# Reshaping a nanobody against dihydroneopterin aldolase

The target was 7,8-dihydroneopterin aldolase, a folate biosynthesis enzyme, from Actinomycetota. Its site consisted mostly of loops, with a little helix and strand.

Target sequence: MQAMPDRVRLTGMRFSATHGVYDFERAQPQTFVVDVTCELLSRPDSDELATTLDYAELARVIAADVTGEPVNLIESLAERIARTCLRHPLVGAVEVTVHKPNAVMPVELTDITVTITRSRPA

Starting nanobody: QVQLVESGGGSAQPGGSLRLSCAVSGSITDEAFMGWFRQAPGKQRELVARISRSNGSTNYADSVKGRFTISRDNGWNTVYLQSNSLKPEDSAVYYCNVLDLNFRKRKSASYWGQGTQVTVSS

A model of the two together, with the target as the first chain:
Amino acid sequence: MQAMPDRVRLTGMRFSATHGVYDFERAQPQTFVVDVTCELLSRPDSDELATTLDYAELARVIAADVTGEPVNLIESLAERIARTCLRHPLVGAVEVTVHKPNAVMPVELTDITVTITRSRPA
Amino acid sequence: QVQLVESGGGSAQPGGSLRLSCAVSGSITDEAFMGWFRQAPGKQRELVARISRSNGSTNYADSVKGRFTISRDNGWNTVYLQSNSLKPEDSAVYYCNVLDLNFRKRKSASYWGQGTQVTVSS
């Protein structure tokens, strides 16, 4: 039986940002929601913060990614976030979902999401 | 050329109501979005409500849901914002907006009215 890695998940992080291909999107902030699941390379072996992934710091660096330089595609935003998460030495893989629920669309829909999974490069 | 003229602003007491109107002239596409933004001193302009010309779907800021209603006449010559249960934090200059989109070419044109002041006494 193969052991599954431990995971840390931050769900429903909400941000105001200007990602998108339209000029108006750069001028008018809209909501983006981010979910991140990080697969850990090792388990904490004590009850100390230094032995596990710091959730508050992870959220802070994700916020910086989302509120930083605008991108055209939410796929690109997801890639940026994945790369940032993988910089942490305890993170072996990450799943990132980016939501753009208030995007203007030619049809009515509830949400637009992109989900990517990335592992450390070879 | 698209022109937008707002009316209906003014003063209200907390709990009161105002009905804003925006007269729209000029040619806009069936894919256009029409709406209201507001801006208080020292704050960013924010979306209040938007309605899709193509399918009638609406989008509201969380801060106004249940209190404000966007609507239009049958010909899309006038867009309305019925603003009920007004609060002092609703005080702002309200701007009518038309976002005329071309989804296929990924182009947009944004048109703004001159703004109308809404003041809710504290």

Numbering runs sequentially along each chain, not by an antibody scheme. One side of the site held the target's Tyr22, Phe24 and Gln28, and the other its loop from Pro101 to Leu109.

Every structure and outcome here reflects a prediction model's reading of the interface, and none was measured. Each step made substitutions in the reference, the best nanobody up to that point.

## Arg50His + Asn59Ile + Lys107Trp

In CDR2, Arg50 rested against the target's Val104 and Asn59 grazed its Asn102, while Lys107 in CDR3 brushed its Tyr22. Computed against the reference, the trio was negative for binding. No reliable pose emerged, so the cause could not be traced to any one substitution.

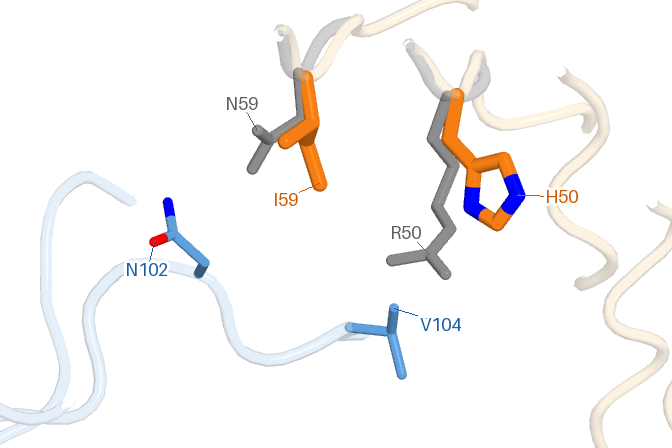
Asn59Ile and Arg50His, laid onto the reference's pose near the target's Asn102 and Val104, with old side chains gray, new ones orange and target residues blue. Throughout, dashed lines are the polar contacts of just the one model drawn; some don't hold up in repeat predictions, and the text doesn't count them.

## Leu101Val

Leu101 in CDR3 touched the target's Tyr22, Phe24 and Val104. With valine there, the model suggested, binding would probably be improved, and this variant became the reference. Val101 kept only the Tyr22 contact, so extra contact did not explain the gain. Perhaps the shorter side chain let the loop settle more comfortably.

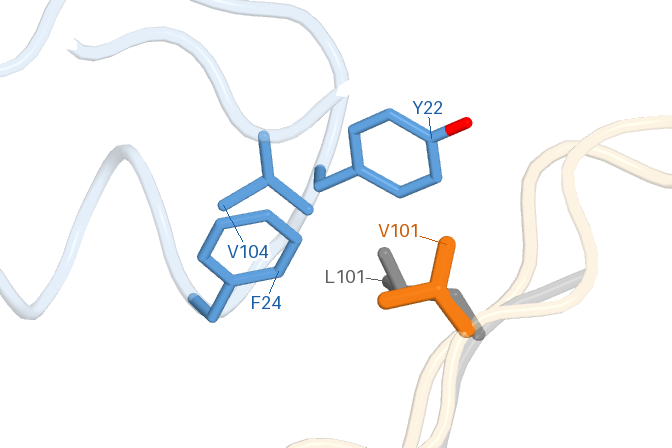
Leu101Val with the target's Tyr22, Phe24 and Val104.

## Arg106Tyr

Arg106 in CDR3 just reached the target's Val21 and Tyr22. With tyrosine in its place, the target was predicted to be held about equally tightly, and the reference stayed. The ring lay against both residues, a natural match for nonpolar surface, yet that brought no clear benefit.

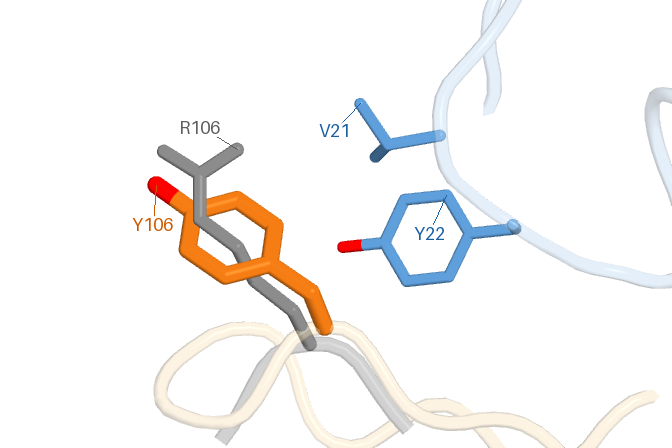
Arg106Tyr beside the target's Val21 and Tyr22.

## Phe33Leu + Arg50Thr + Asn59Gln

Phe33 in CDR1 and Arg50 both leaned on the target's Val104, and Asn59 now packed against and hydrogen-bonded to its Asn102. Under these substitutions, predicted binding suffered badly, leaving no trustworthy pose. Shrinking two side chains around Val104 while lengthening a hydrogen-bonding partner may have undermined the grip on that loop.

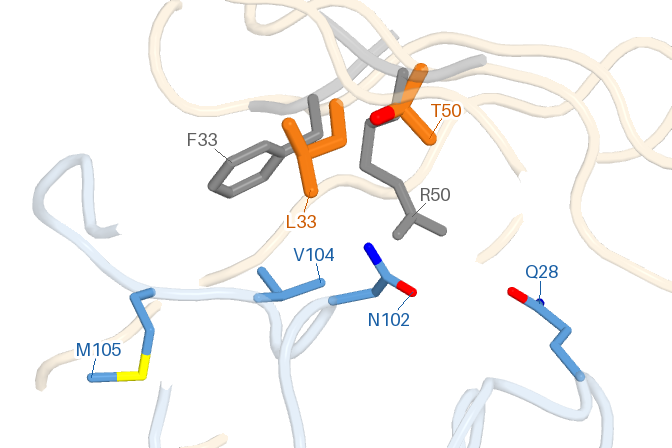
Phe33Leu and Arg50Thr with the target's Gln28, Asn102, Val104 and Met105.

## Ser52Asn

Ser52 in CDR2 had no consistent contact with the target. The computed effect of asparagine was flat for binding, and it was not kept. Asn52 skimmed the target's Met105 and Pro106. Elsewhere, the binder's Leu47 met the target's Asn102, and Arg50 and Asn59 hydrogen-bonded to the target backbone at Asn102 and Pro101, respectively. These additions did not translate into an advantage.

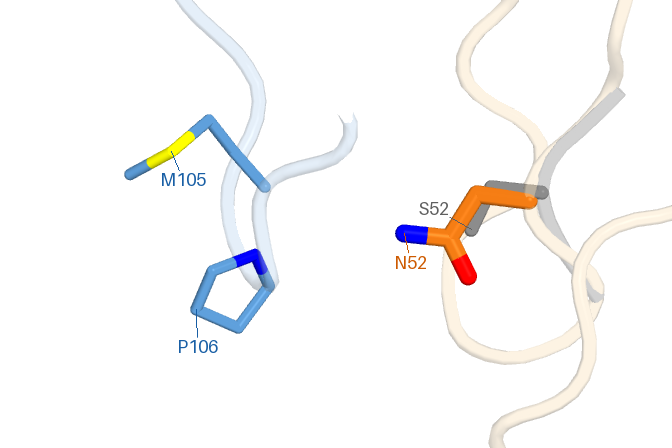
Ser52Asn near the target's Met105 and Pro106.

## Ser57Ile

Ser57 in CDR2 sat against the target's Glu108. If isoleucine replaced it, binding would probably be compromised, according to the model. Ile57 still touched Glu108, but Arg50 lost its packing on the target's Val104, as did Asn59 on its Asn102. A branched, greasy side chain is a poor partner for a carboxylate and may have nudged CDR2 away.

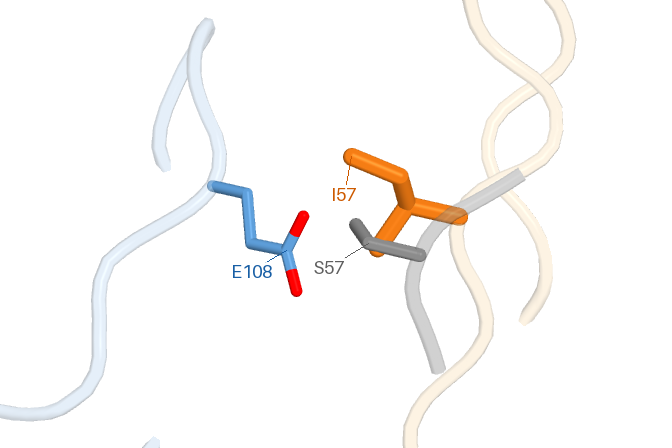
Ser57Ile next to the target's Glu108.

## Asn102Asp

The binder's own Asn102, in CDR3, made only glancing contact with the target's Tyr22. With aspartate, the target was expected to be held about as tightly, so the reference stood. The contact remained marginal, suggesting that the new charge had little to interact with.

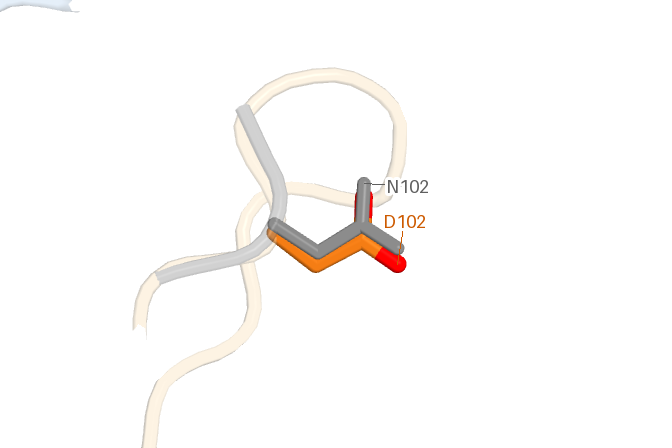
The binder's Asn102Asp, with no target residue close enough to be drawn.

## Phe33Trp + Asn55Ile + Ser108Ile

Phe33 covered the target's Val104, Asn55 in CDR2 skirted its Pro106, Val107 and Glu108, and Ser108 in CDR3 nestled against its Phe24. Here modelled binding suffered severely, and the nanobody could not be placed with confidence. All three replacements were bulkier, so crowding was plausible, though its location was unclear.

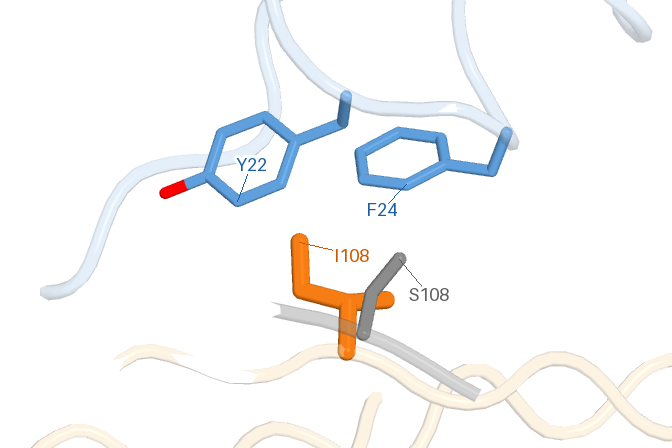
Ser108Ile, laid onto the reference's pose near the target's Tyr22 and Phe24.

## Leu99Lys

Leu99 in CDR3 spanned the target's Phe24 and Val104, linking the two sides of the site. Computed against the reference, lysine was strongly negative for binding. This substitution alone left the model without a convincing pose. Burying a charge between hydrophobic side chains costs hydration, which was the likely problem.

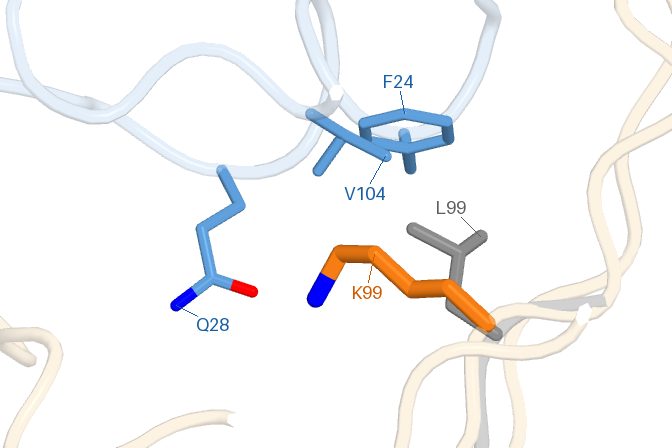
Leu99Lys with the target's Phe24, Gln28 and Val104.

## Phe33Gly + Ser57Asn + Phe103Ile

Phe33 touched the target's Val104, Ser57 its Glu108, and Phe103 in CDR3 its Val104, Met105 and Pro106. Were all three replaced this way, predicted binding would be heavily compromised. No dependable pose was found. Removing both rings from around Val104 may have left a hollow, but the individual effects could not be separated.

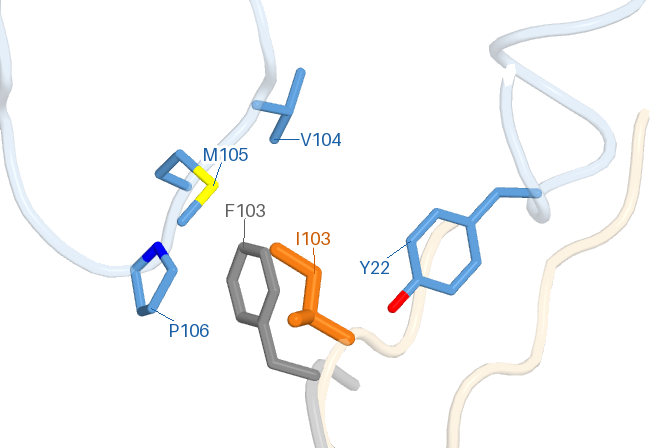
Phe103Ile with the target's Tyr22, Val104, Met105 and Pro106.

## Phe33Gln

This step changed only Phe33, the CDR1 ring on the target's Val104. With glutamine, the target was predicted to be held more weakly. Gln33 still reached Val104, and Arg50 gained a hydrogen bond to the target backbone at Asn102, but Leu99 lost touch with Val104. A flexible amide probably supported this hydrophobic cluster less well than a broad ring.

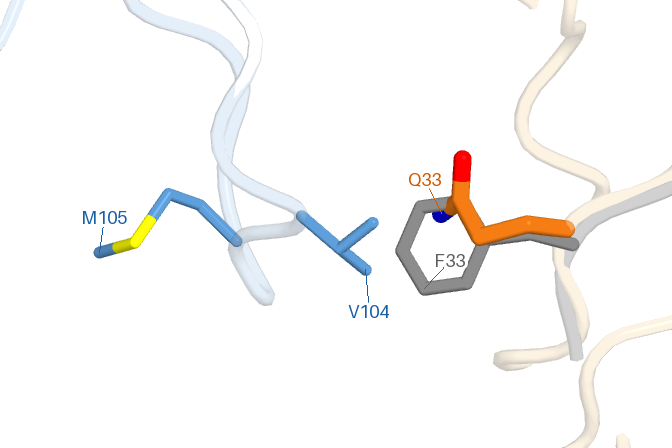
Phe33Gln beside the target's Val104 and Met105.

## Phe33Leu

Here the ring on the target's Val104 gave way to a smaller hydrophobic side chain. Computed binding suffered. Leu33 kept the contact, but Arg50 and Leu99 both came off Val104, and framework Trp112 left the target's Gln28. Hydrophobicity alone was apparently insufficient, so phenylalanine's size and flat shape seemed to matter. The drop was smaller than with Phe33Leu + Arg50Thr + Asn59Gln, implying that the CDR2 pair had added to the damage.

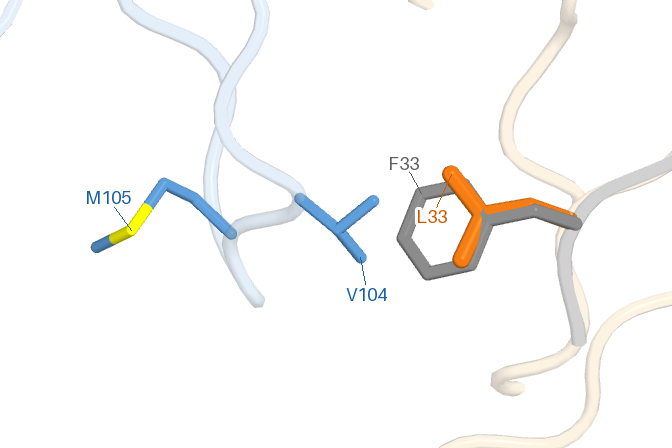
Phe33Leu beside the target's Val104 and Met105.

## Ser108Pro

Ser108 lay against the target's Phe24. Relative to the reference, proline was computed to be sharply negative for binding, with no credible pose. Proline restricts the backbone, removes its NH and adds bulk, any of which might have upset a close approach to Phe24.

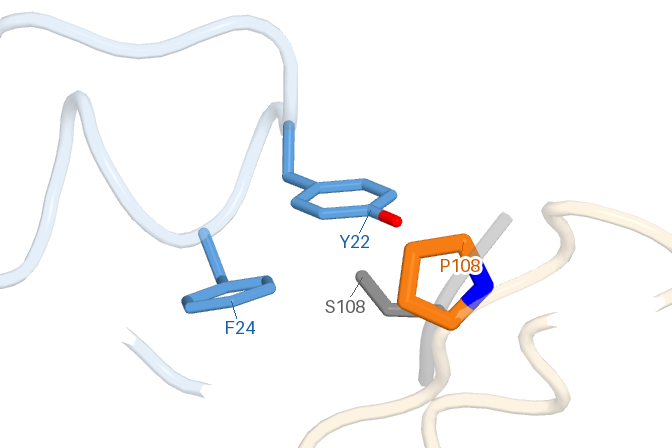
Ser108Pro near the target's Tyr22 and Phe24.

## Ser110Thr

Ser110 in CDR3 lightly touched the target's Phe24 and Gln28. With threonine, the prediction went, binding would probably be almost untouched, and the reference was retained. Thr110 brushed only Phe24, and Asn59 stopped packing against the target's Asn102. This peripheral position seemed to have room for a methyl group but little use for it.

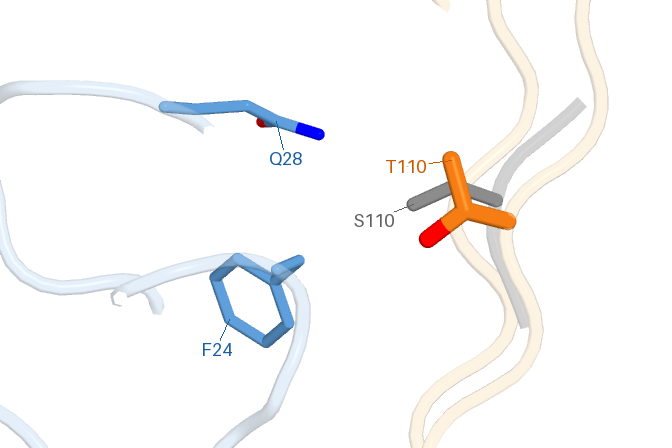
Ser110Thr near the target's Phe24 and Gln28.

## Val101Phe + Lys105Arg + Ser108Asp

Within CDR3, Val101 touched the target's Tyr22, Lys105 had no lasting contact, and Ser108 met its Phe24. With these substitutions, the target was expected to be held far more weakly, and the pose became uncertain. Phe101 may have been too large, or Asp108 may have been repelled by the target's Asp23, but neither was tested alone.

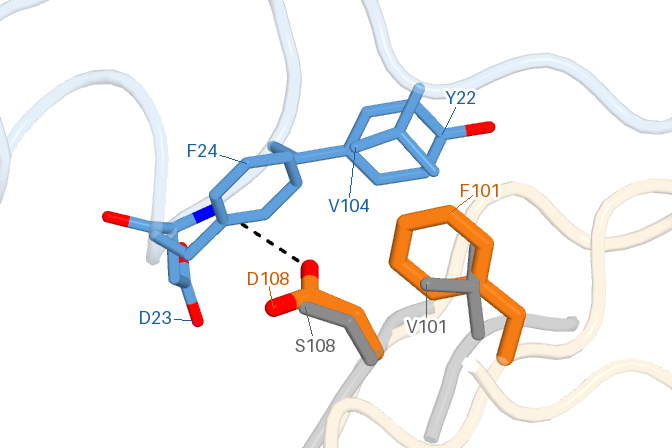
Ser108Asp and Val101Phe with the target's Tyr22, Asp23, Phe24 and Val104.

## Phe103Leu

Phe103 lay across the target's Val104, Met105 and Pro106. With leucine, predicted binding improved, and the variant became the reference. Leu103 kept Met105 and Pro106, traded Val104 for Tyr22, and hydrogen-bonded to Tyr22 through its backbone. The binder's Val101 left Tyr22, while framework Arg45 formed hydrogen bonds with the target's Gln28 and Leu47 met its Asn102. The smaller side chain may have let the whole nanobody seat differently.

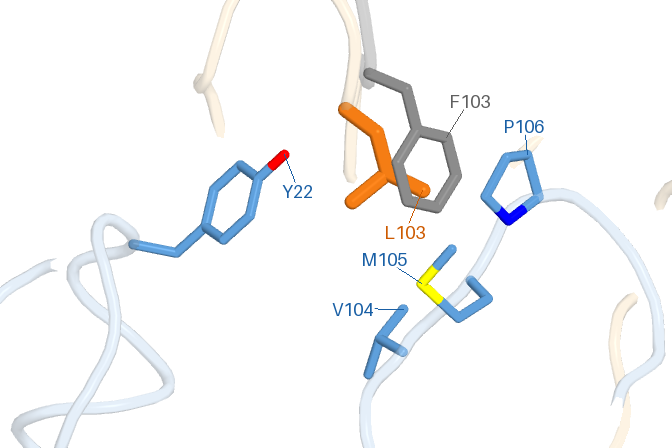
Phe103Leu with the target's Tyr22, Val104, Met105 and Pro106.

## Arg106Tyr + Ser108Gly + Ala109Thr

In CDR3, Arg106 now rested on the target's Tyr22 and Ser108 on its Phe24, while Ala109 made no regular contact. Computed against the reference, the set was positive for binding and was kept. Tyr106 packed against the target's Val21 and Tyr22 and formed a backbone-to-backbone hydrogen bond with its Asp23. The backbone of Gly108 also bonded to Asp23, and Lys107 settled against it. Thr109 still lacked a steady contact.

Glycine may have allowed a closer approach, consistent with the poor showing of every variant carrying a larger residue at 108. Still, no single substitution could claim the gain, and Arg106Tyr alone had been neutral on an earlier reference.

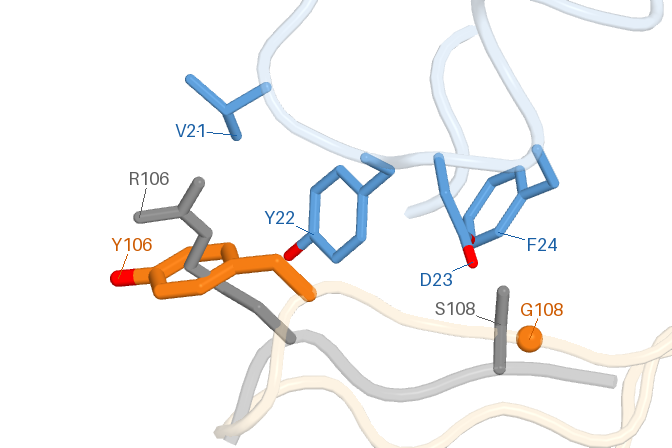
Arg106Tyr and Ser108Gly with the target's Val21, Tyr22, Asp23 and Phe24.

## The resulting nanobody

The best design overall carried Leu101Val + Phe103Leu + Arg106Tyr + Ser108Gly + Ala109Thr, all in CDR3. It was predicted to bind far better than the start, although confidence in its interface was only moderate.

Final nanobody: QVQLVESGGGSAQPGGSLRLSCAVSGSITDEAFMGWFRQAPGKQRELVARISRSNGSTNYADSVKGRFTISRDNGWNTVYLQSNSLKPEDSAVYYCNVLDVNLRKYKGTSYWGQGTQVTVSS

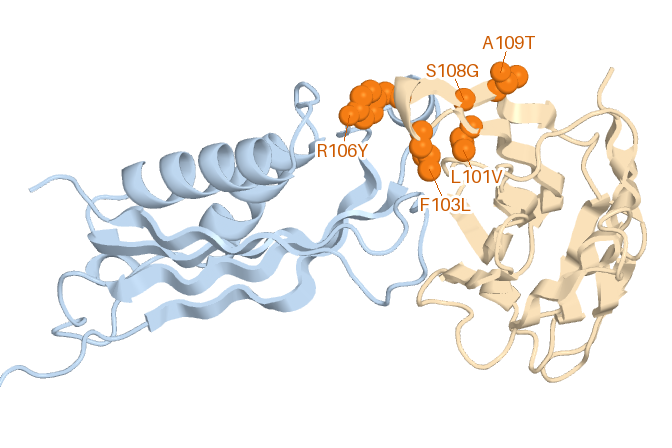
The final complex, with the target pale blue, the binder pale orange and side chains that differ from the start as orange spheres.

## What this target wants from a binder

The predictions favored a hydrophobic core over the target's Phe24 and Val104, with an aromatic phenylalanine at binder position 33 and an uncharged leucine at 99. Beside these, modest aliphatic side chains did best: Val101 finished on the target's Phe24, and Leu103 on its Tyr22 and Pro106. Tyr106 and Gly108, favored as part of a set, accompanied backbone hydrogen bonds to the target's Asp23.

Around this core, the predictions favored keeping polar residues. The binder's Arg50 and Asn59 engaged the target's Asn102, Asn55 bonded to its Pro106 backbone, and small Ser57 sat by its Glu108. The framework also took part, though untested by substitution: Phe37 and Arg45 met the target's Gln28, Gln44 its Ser16, and Asp62 formed a salt bridge with its Arg14.

The changes to avoid, by these predictions, were lysine at binder position 99, loss of the ring at 33, isoleucine at 57, and proline or probably other added bulk at 108. Conservative changes at 52, 102 and 110 made little difference, and added contacts did not by themselves signal stronger predicted binding.